Q: The target is a MoaD/ThiS family protein from Nitrososphaerota, or possibly one domain of it.

Target sequence: MRVSLRFIPGSAAKLLGFSSLEVLDLPDRSSYGSLVKLLDERFKASSGSSGESILDHFMLLIGGEPILKKLDQEIDPREEVKVIMLALGG

Starting nanobody, numbered sequentially: QVQLVETGGGLVQTGGSLRLSCKASGRTSSIFAIGWFRQAPGKERDFVAKIYWESDYGTYADSVKGRFTISRDNASNMVYLLMNNLKPEDTAVYYCAARTGGGSSGTITAAYAYWGQGTQVTVSS

In silico complex, binder last:
Amino acid sequence: MRVSLRFIPGSAAKLLGFSSLEVLDLPDRSSYGSLVKLLDERFKASSGSSGESILDHFMLLIGGEPILKKLDQEIDPREEVKVIMLALGG
Amino acid sequence: QVQLVETGGGLVQTGGSLRLSCKASGRTSSIFAIGWFRQAPGKERDFVAKIYWESDYGTYADSVKGRFTISRDNASNMVYLLMNNLKPEDTAVYYCAARTGGGSSGTITAAYAYWGQGTQVTVSS
């Protein structure tokens, strides 16, 4: 299956070595949790940091809903995943 | 304000198990994630594990992956760290910490604004 990621801002995609509109191939019927794990492995390889997740730096939205509430749900390949860079916070 | 209190520390032999508890109180709706950190004598505070307040998704330091499990019960405002197969190098003061927002903060420790008092874990050989 194919999943589209749109980074906001587009330049934030560099943190993962991605283009601002990136298409990923995943096993059919993959969950949103599987997507997050795949992104975390790439983030770990890129940053060299353990213990952090893509979810610490980005808000991921599917149809306006946060991915954190959908991790056990099957990916809808018709829905773009918006990857929104979080501002520095405490 | 968020207040955090750790319990469950103690003395255990190598290979043993402990479960630490972190009780959160105050403005718990503001919590983004709860983390466990540890500090051995003469060392800096090191990340152990974290869990998001709104999900069961957790991440772990490489040194504890497969041995430690973080979990949550938001109905009771509790986060747990189950520590199995303990080793002498796990000896430290363990801290529960809360983070109220995402984003980059330089170091993982700097992202956490609220800290408990710590609980001692001692693993004897």

A: All structures and binding effects here are inferred by computation, and none is measured.

Q: The binder's Ser55, in CDR2, rests against target Leu68. Is the p.Ser55Lys mutant predicted to bind more tightly than the starting design?

A: No, less tightly. The mutant cannot be placed on the target with confidence, so its contacts are unknown. A long, charged side chain may fit poorly beside that leucine. The starting design remains the reference.

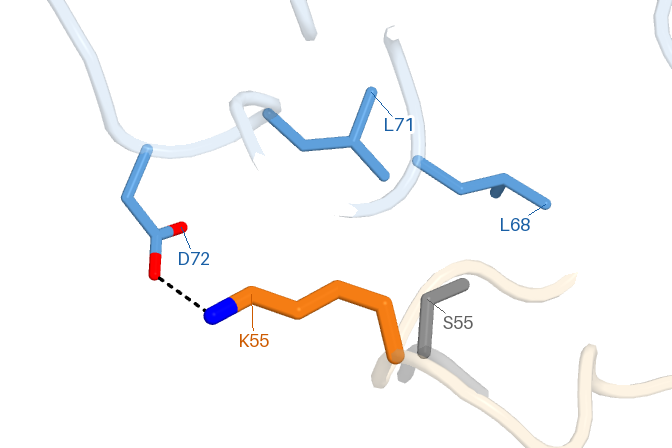
The p.Ser55Lys site near target Leu68, Leu71 and Asp72, with the old side chain gray, the new one orange and target residues blue. Only one of the repeated predictions is pictured each time, with dashes for its possible hydrogen bonds; the text counts only contacts that most of the models share.

Q: In CDR3, binder Ile108 packs against target Gly51 and Glu52. Is predicted binding gained or reduced with p.Ile108Ser?

A: Gained. Serine makes no lasting contact itself, but binder Tyr52 now meets target Ser53, and binder Tyr60 and Asp62 form backbone hydrogen bonds with target Gly51 and Ser50. Removing bulk may let this target loop settle against the framework. This mutant becomes the reference.

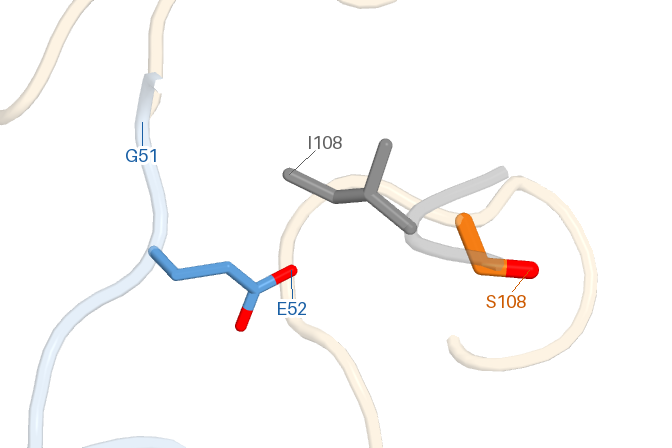
The p.Ile108Ser replacement with target Gly51 and Glu52.

Q: Binder Gly101, in CDR3, has no stable target contact. Is p.Gly101Leu a predicted upgrade or downgrade?

A: Neither; a sideways move. Leucine finds no partner either, so its hydrophobic surface presumably goes unused. Glycine stays.

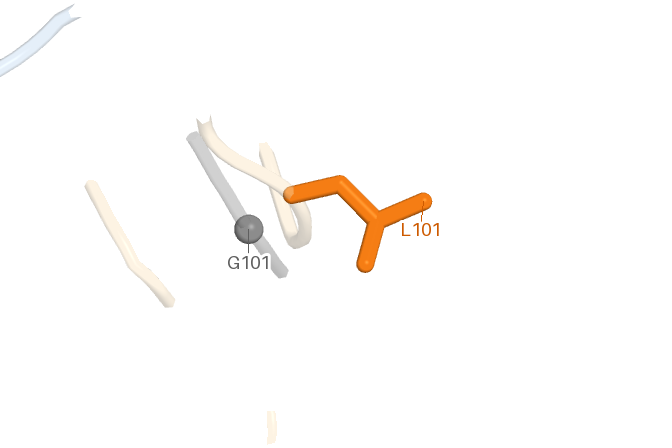
The p.Gly101Leu site, with no target residue near enough to draw.

Q: In the reference, binder Ser55 only grazes target Leu68 and Leu71. Is p.Ser55Gly expected to be harmful or helpful?

A: Helpful, apparently. Glycine grazes the same leucines, so contacts do not explain the gain. Its small size or backbone freedom may suit this part of CDR2. The reference now carries Gly55 and Ser108.

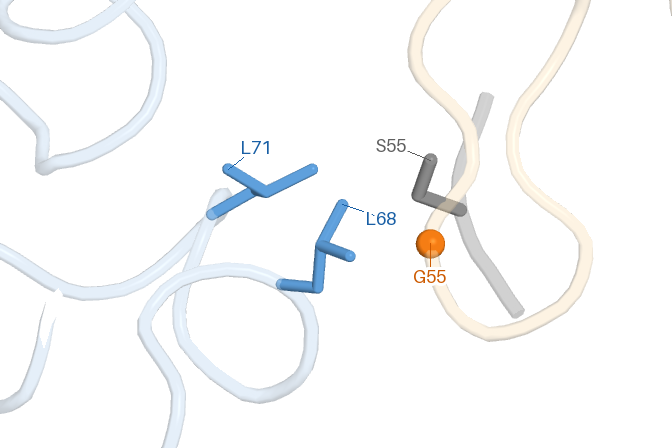
The p.Ser55Gly replacement beside target Leu68 and Leu71.

Q: Binder Ser104, in CDR3, brushes target Asp56 and His57. Is the p.Ser104Gly mutant predicted to hold on as well as before?

A: Yes, just as well. Glycine brushes both residues and target Leu88, while binder Asp62 loses a hydrogen bond to target Ser50. The hydroxyl at 104 seems dispensable, but the reference is unchanged.

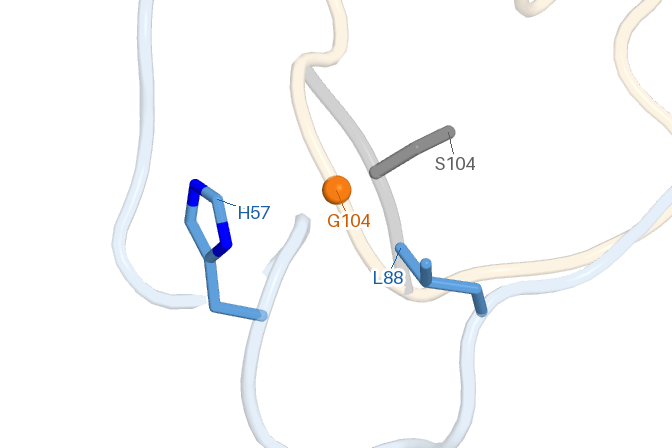
The p.Ser104Gly replacement with target His57 and Leu88.

Q: Binder Phe32, in CDR1, lightly touches target Leu55. With p.Phe32Thr, is modelled binding tightened or loosened?

A: Loosened, by the look of it. Threonine has no stable contact, and binder Gly106 loses its backbone hydrogen bond to target Glu52. The ring may help support the binder's own loops, and it is kept.

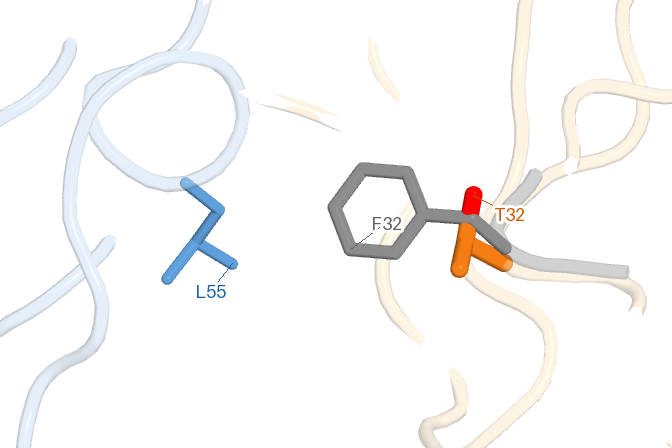
The p.Phe32Thr replacement near target Leu55.

Q: Binder Thr107, in CDR3, lies against target Gly51 and Glu52, with both backbone and side-chain hydrogen bonds to Glu52. Is the p.Thr107Tyr mutant predicted to bind more tightly than the reference?

A: No, less tightly. Tyrosine packs against target Ser49 and Glu52 but makes neither bond. Binder Thr59 stops packing against target Gly51, binder Tyr60 loses its bond to that glycine, and binder Asp62 loses its salt bridge to target Lys44. The ring probably displaces a loop that threonine fits closely, so Thr107 stays.

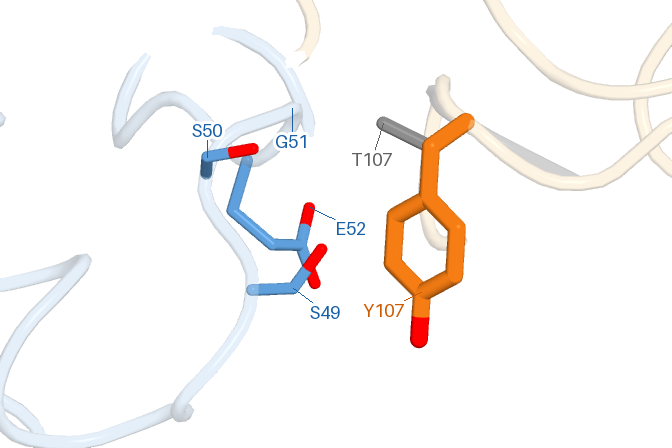
The p.Thr107Tyr replacement with target Ser49, Ser50, Gly51 and Glu52.

Q: Binder Tyr57, in CDR2, packs against target Val36, Lys37, Asp40 and Leu55 and hydrogen-bonds to Asp40. Is computed binding gained or reduced with p.Tyr57Arg?

A: Reduced. Arginine forms a salt bridge with Asp40 but packs only against Val36, and binder Tyr52 loses target Ser53. A charge pair apparently cannot make up for the ring's broad contact with this helical surface. Tyrosine is retained.

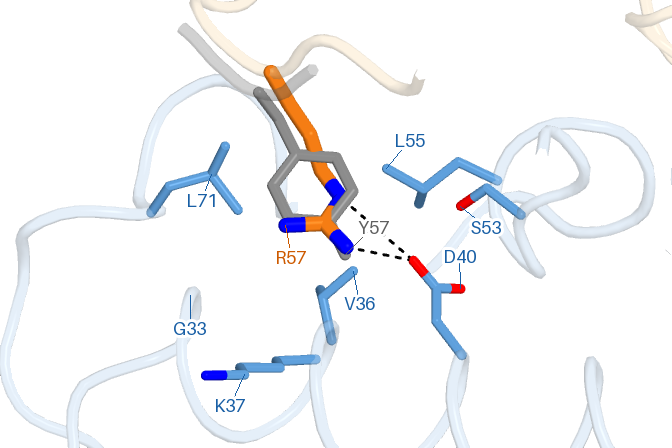
The p.Tyr57Arg replacement among target residues including Val36, Lys37, Asp40 and Leu55.

Q: Back at binder Phe32, with its light touch on target Leu55, is p.Phe32Ile a predicted upgrade or downgrade?

A: A downgrade. Isoleucine makes no lasting contact. Binder Gly106 moves its backbone hydrogen bond from target Glu52 to target Asp56, and binder Asp62 loses a bond to target Ser50. Hydrophobicity alone seems insufficient here, and Phe32 stays.

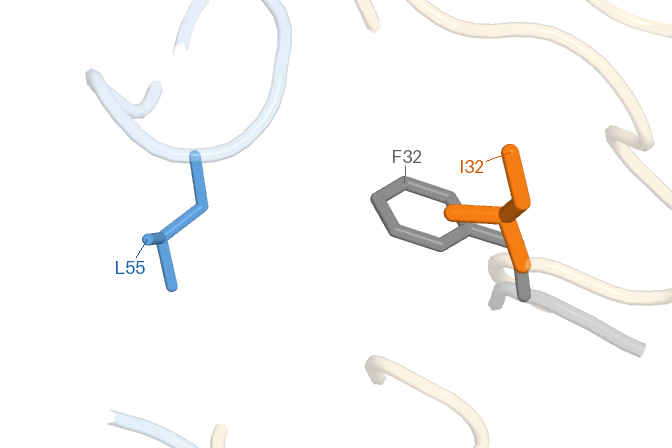
The p.Phe32Ile replacement near target Leu55.

Q: At that same position, is p.Phe32Gln expected to be harmful or helpful?

A: Harmful, apparently. Glutamine keeps the light touch on target Leu55, so contacts do not account for the loss. Together, these replacements suggest that the ring's shape matters, perhaps for packing within the binder. The reference keeps it.

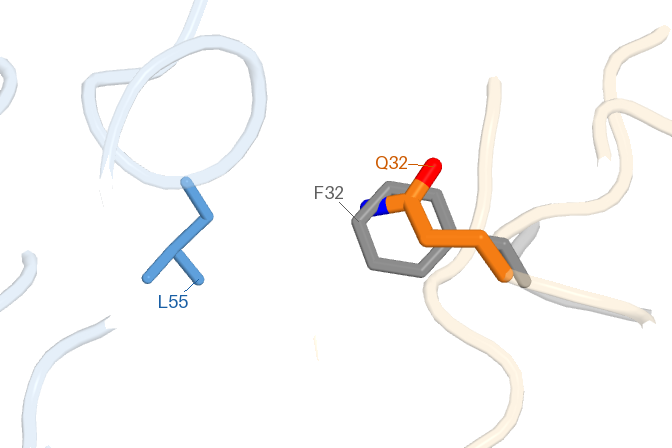
The p.Phe32Gln replacement near target Leu55.

Q: Binder Gly103, in CDR3, shares a backbone-to-backbone hydrogen bond with target Asp56. Is the p.Gly103Asn mutant predicted to hold on as well as before?

A: Yes, just as well. Asparagine gives up that bond, packs against target His57, Leu86 and Leu88, and hydrogen-bonds to His57 and the backbones of target Leu86 and Ala87. Binder Arg99 also gains packing and a hydrogen bond with target Asp56. The cost of stripping water from these polar groups may cancel the benefit. Gly103 stays.

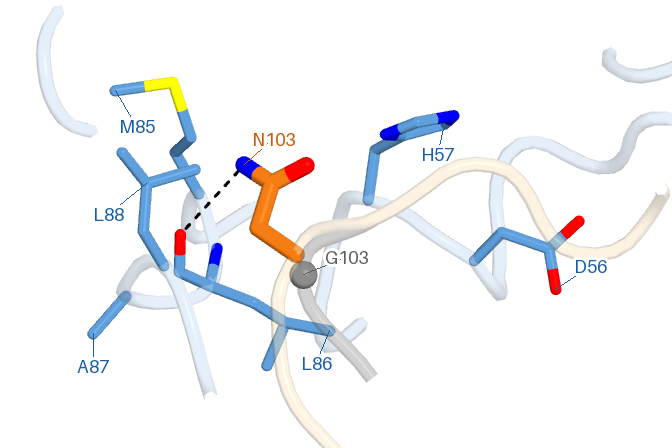
The p.Gly103Asn replacement with target residues including Asp56, His57, Leu86, Ala87 and Leu88.

Q: Binder Gly58, in CDR2, makes no lasting target contact. With p.Gly58Pro, is modelled binding tightened or loosened?

A: Tightened, by the look of it. Proline makes none either, while binder Tyr52 loses target Ser53 and binder Asp62 loses its salt bridge to target Lys44. Contacts offer no explanation, but proline may stiffen the backbone next to binder Tyr57 in a useful shape. Pro58 joins the reference.

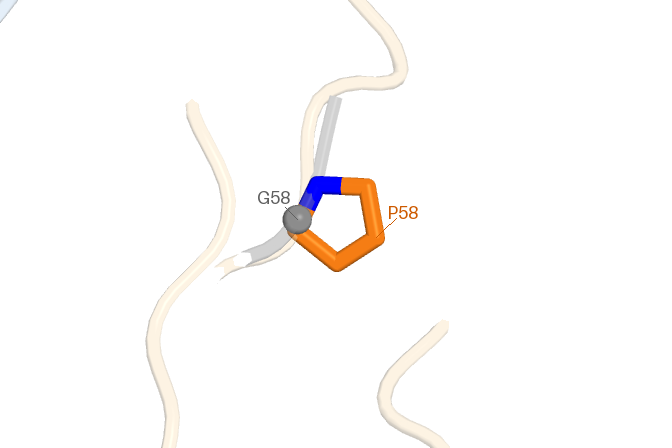
The p.Gly58Pro site, with no target residue near enough to draw.

Q: Binder Gly106, in CDR3, hydrogen-bonds through its backbone to target Glu52. Is the p.Gly106Asn mutant predicted to bind more tightly than the reference?

A: No, much less tightly. Asparagine instead packs against target Asp56 and hydrogen-bonds to it, and neighbouring binder Thr107 loses both bonds to Glu52. Adding a side chain probably reshapes the stretch that grips this glutamate. Glycine is kept.

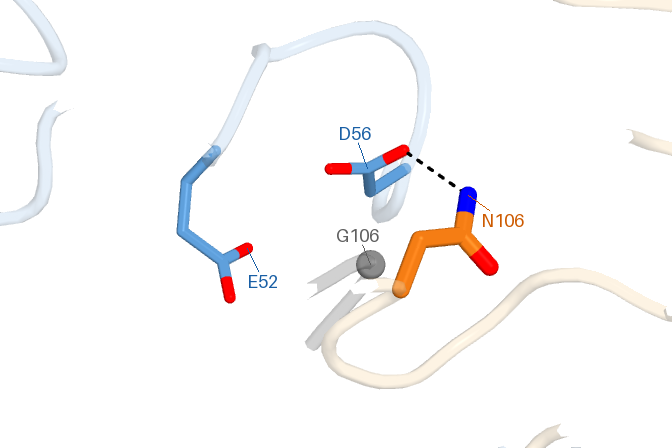
The p.Gly106Asn replacement with target Glu52 and Asp56.

Q: Binder Gly55 skims target Leu68 and Leu71. Is predicted binding gained or reduced with p.Gly55Lys?

A: Greatly reduced. Lysine packs against Leu68 and forms a salt bridge with target Asp72, but binder Tyr57 loses its packing against target Asp40, and binder Thr107 its backbone bond to target Glu52. With glycine ahead of serine and lysine behind both, this position appears to favor minimal bulk. Gly55 stays.

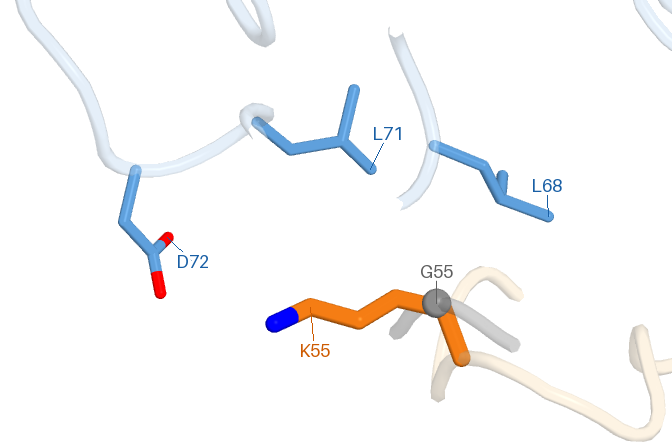
The p.Gly55Lys replacement with target Leu68, Leu71 and Asp72.

Q: Binder Ser108 has no stable target contact. Is p.Ser108Thr a predicted upgrade or downgrade?

A: Neither; a sideways move. Threonine also stays clear of the target, though binder Thr107 loses its backbone bond to target Glu52. Either small polar residue seems acceptable where isoleucine fares less well. Serine remains.

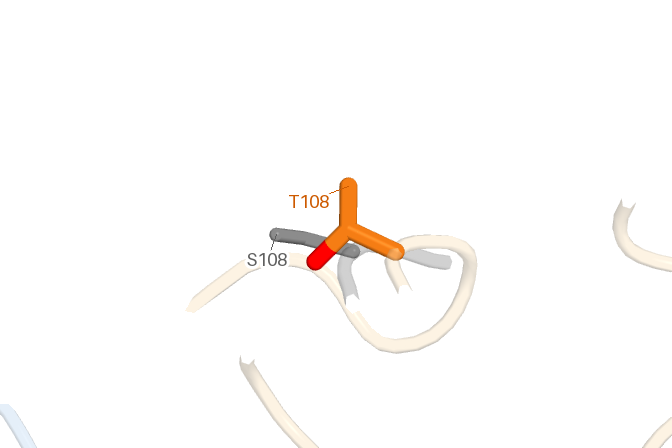
The p.Ser108Thr site, with no target residue near enough to draw.

Q: Binder Ser105, in CDR3, hydrogen-bonds to target Glu52. Is p.Ser105Gly expected to be harmful or helpful?

A: Neither, apparently. Glycine merely brushes target Glu52 and His57. The lost bond may be expendable because binder Gly106 and Thr107 also hold that glutamate. The reference keeps serine.

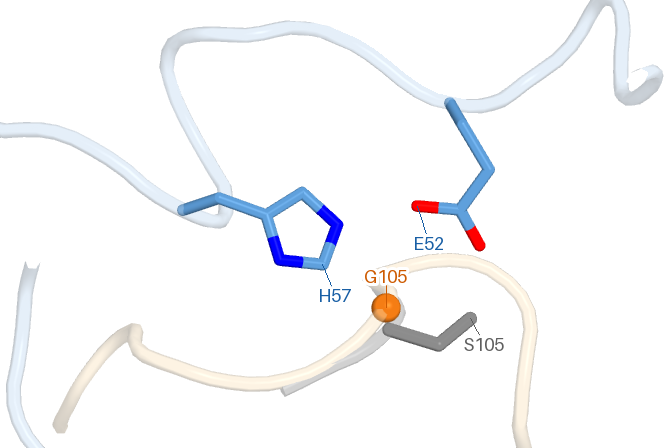
The p.Ser105Gly replacement with target Glu52 and His57.

Q: The binder's own Asp56, in CDR2, just reaches target Leu71. Is the p.Asp56Ser mutant predicted to hold on as well as before?

A: Yes, just as well. Serine has the same faint contact, and binder Glu54 gains packing against target Leu68. Charge seems to matter little at this peripheral position, and the replacement is not adopted.

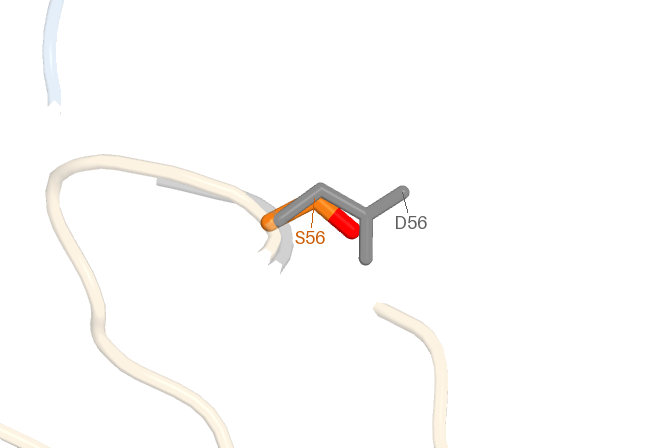
The p.Asp56Ser site, with no target residue near enough to draw.

Q: With Pro58 beside it, binder Tyr57 still contacts target Val36, Lys37, Asp40 and Leu55. Does p.Tyr57Arg tighten or loosen modelled binding in this setting?

A: It loosens it greatly, by the look of it. Arginine again keeps only the Val36 packing and a salt bridge to Asp40. Binder Asp62 regains its salt bridge to target Lys44, while binder Tyr60 loses a backbone bond to target Ser50. Lost aromatic packing is again the likely cause, and Tyr57 stays.

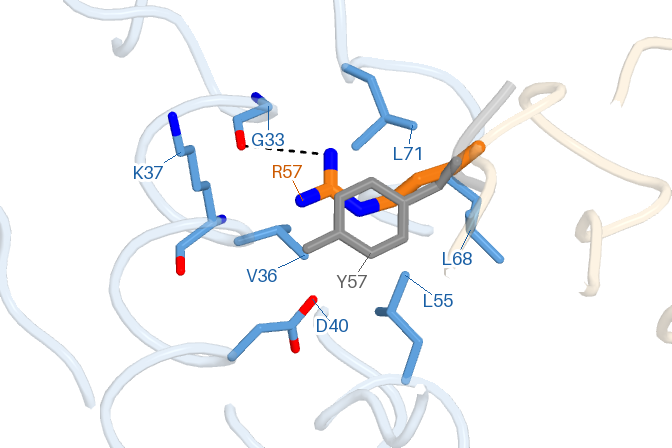
The p.Tyr57Arg replacement among target residues including Val36, Lys37, Asp40, Leu55 and Leu68.

Q: Binder Ser104 now grazes target Asp56, His57 and Leu88. Is the p.Ser104Pro mutant predicted to bind more tightly than the reference?

A: No, just as tightly. Proline grazes target Asp56, His57 and Gly89, and binder Gly103 gains a backbone hydrogen bond to His57. Since both flexible glycine and rigid proline are tolerated, this position probably contributes little. Serine stays.

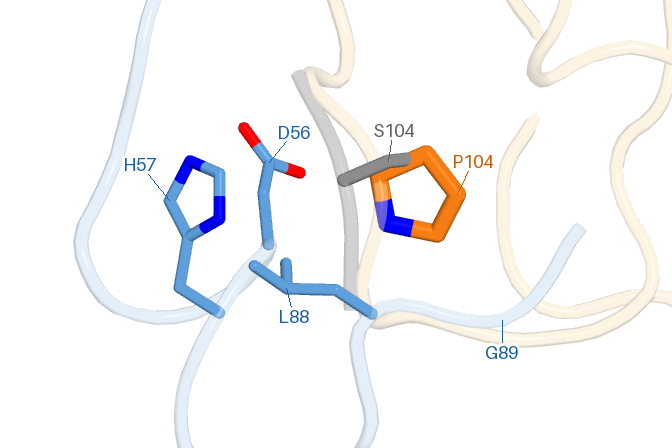
The p.Ser104Pro replacement with target Asp56, His57, Leu88 and Gly89.

Q: Which design comes out best overall?

A: The one carrying p.Ser55Gly, p.Gly58Pro and p.Ile108Ser. It is predicted to bind far better than the starting design, with moderate confidence in the modelled interface.

Its sequence: QVQLVETGGGLVQTGGSLRLSCKASGRTSSIFAIGWFRQAPGKERDFVAKIYWEGDYPTYADSVKGRFTISRDNASNMVYLLMNNLKPEDTAVYYCAARTGGGSSGTSTAAYAYWGQGTQVTVSS

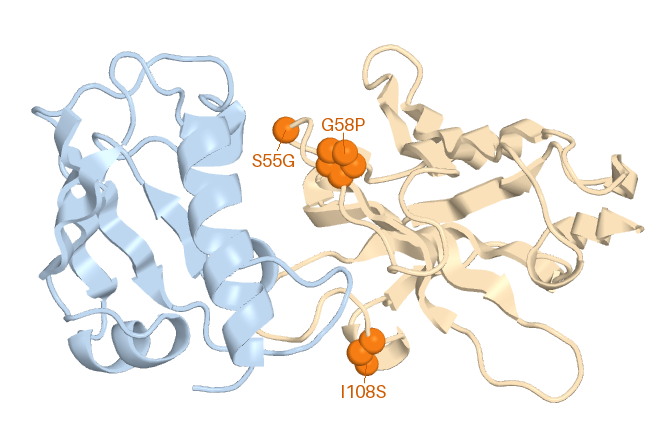
The final complex, with the target pale blue, the binder pale orange and the changed side chains as orange spheres.

Q: What does this target want from a binder?

A: The predictions favor tyrosine at binder position 57, covering target Val36, Lys37 and Leu55 while hydrogen-bonding to Asp40. They also favor glycine at binder 106 and a compact hydroxyl side chain at 107 to grip target Glu52. Binder Phe47, Lys50, Thr59, Tyr60 and Asp62 hold the target's Ser50 and Gly51, largely through backbone hydrogen bonds, while binder Lys50, Tyr52 and Arg99 offer positive charges and a hydroxyl to target Asp56. None of those residues is varied here, so their importance rests on modelled contacts alone.

Around these anchors, the binder fares best with phenylalanine at 32, glycine at 55, proline at 58 and a small polar residue at 108, all of which touch the target little or not at all. Its positions 56, 101, 103, 104 and 105 tolerate the replacements tried. The predictions argue against adding bulk at binder 55 and 106 to 108, removing the ring at 32, or trading Tyr57's broad packing for a salt bridge.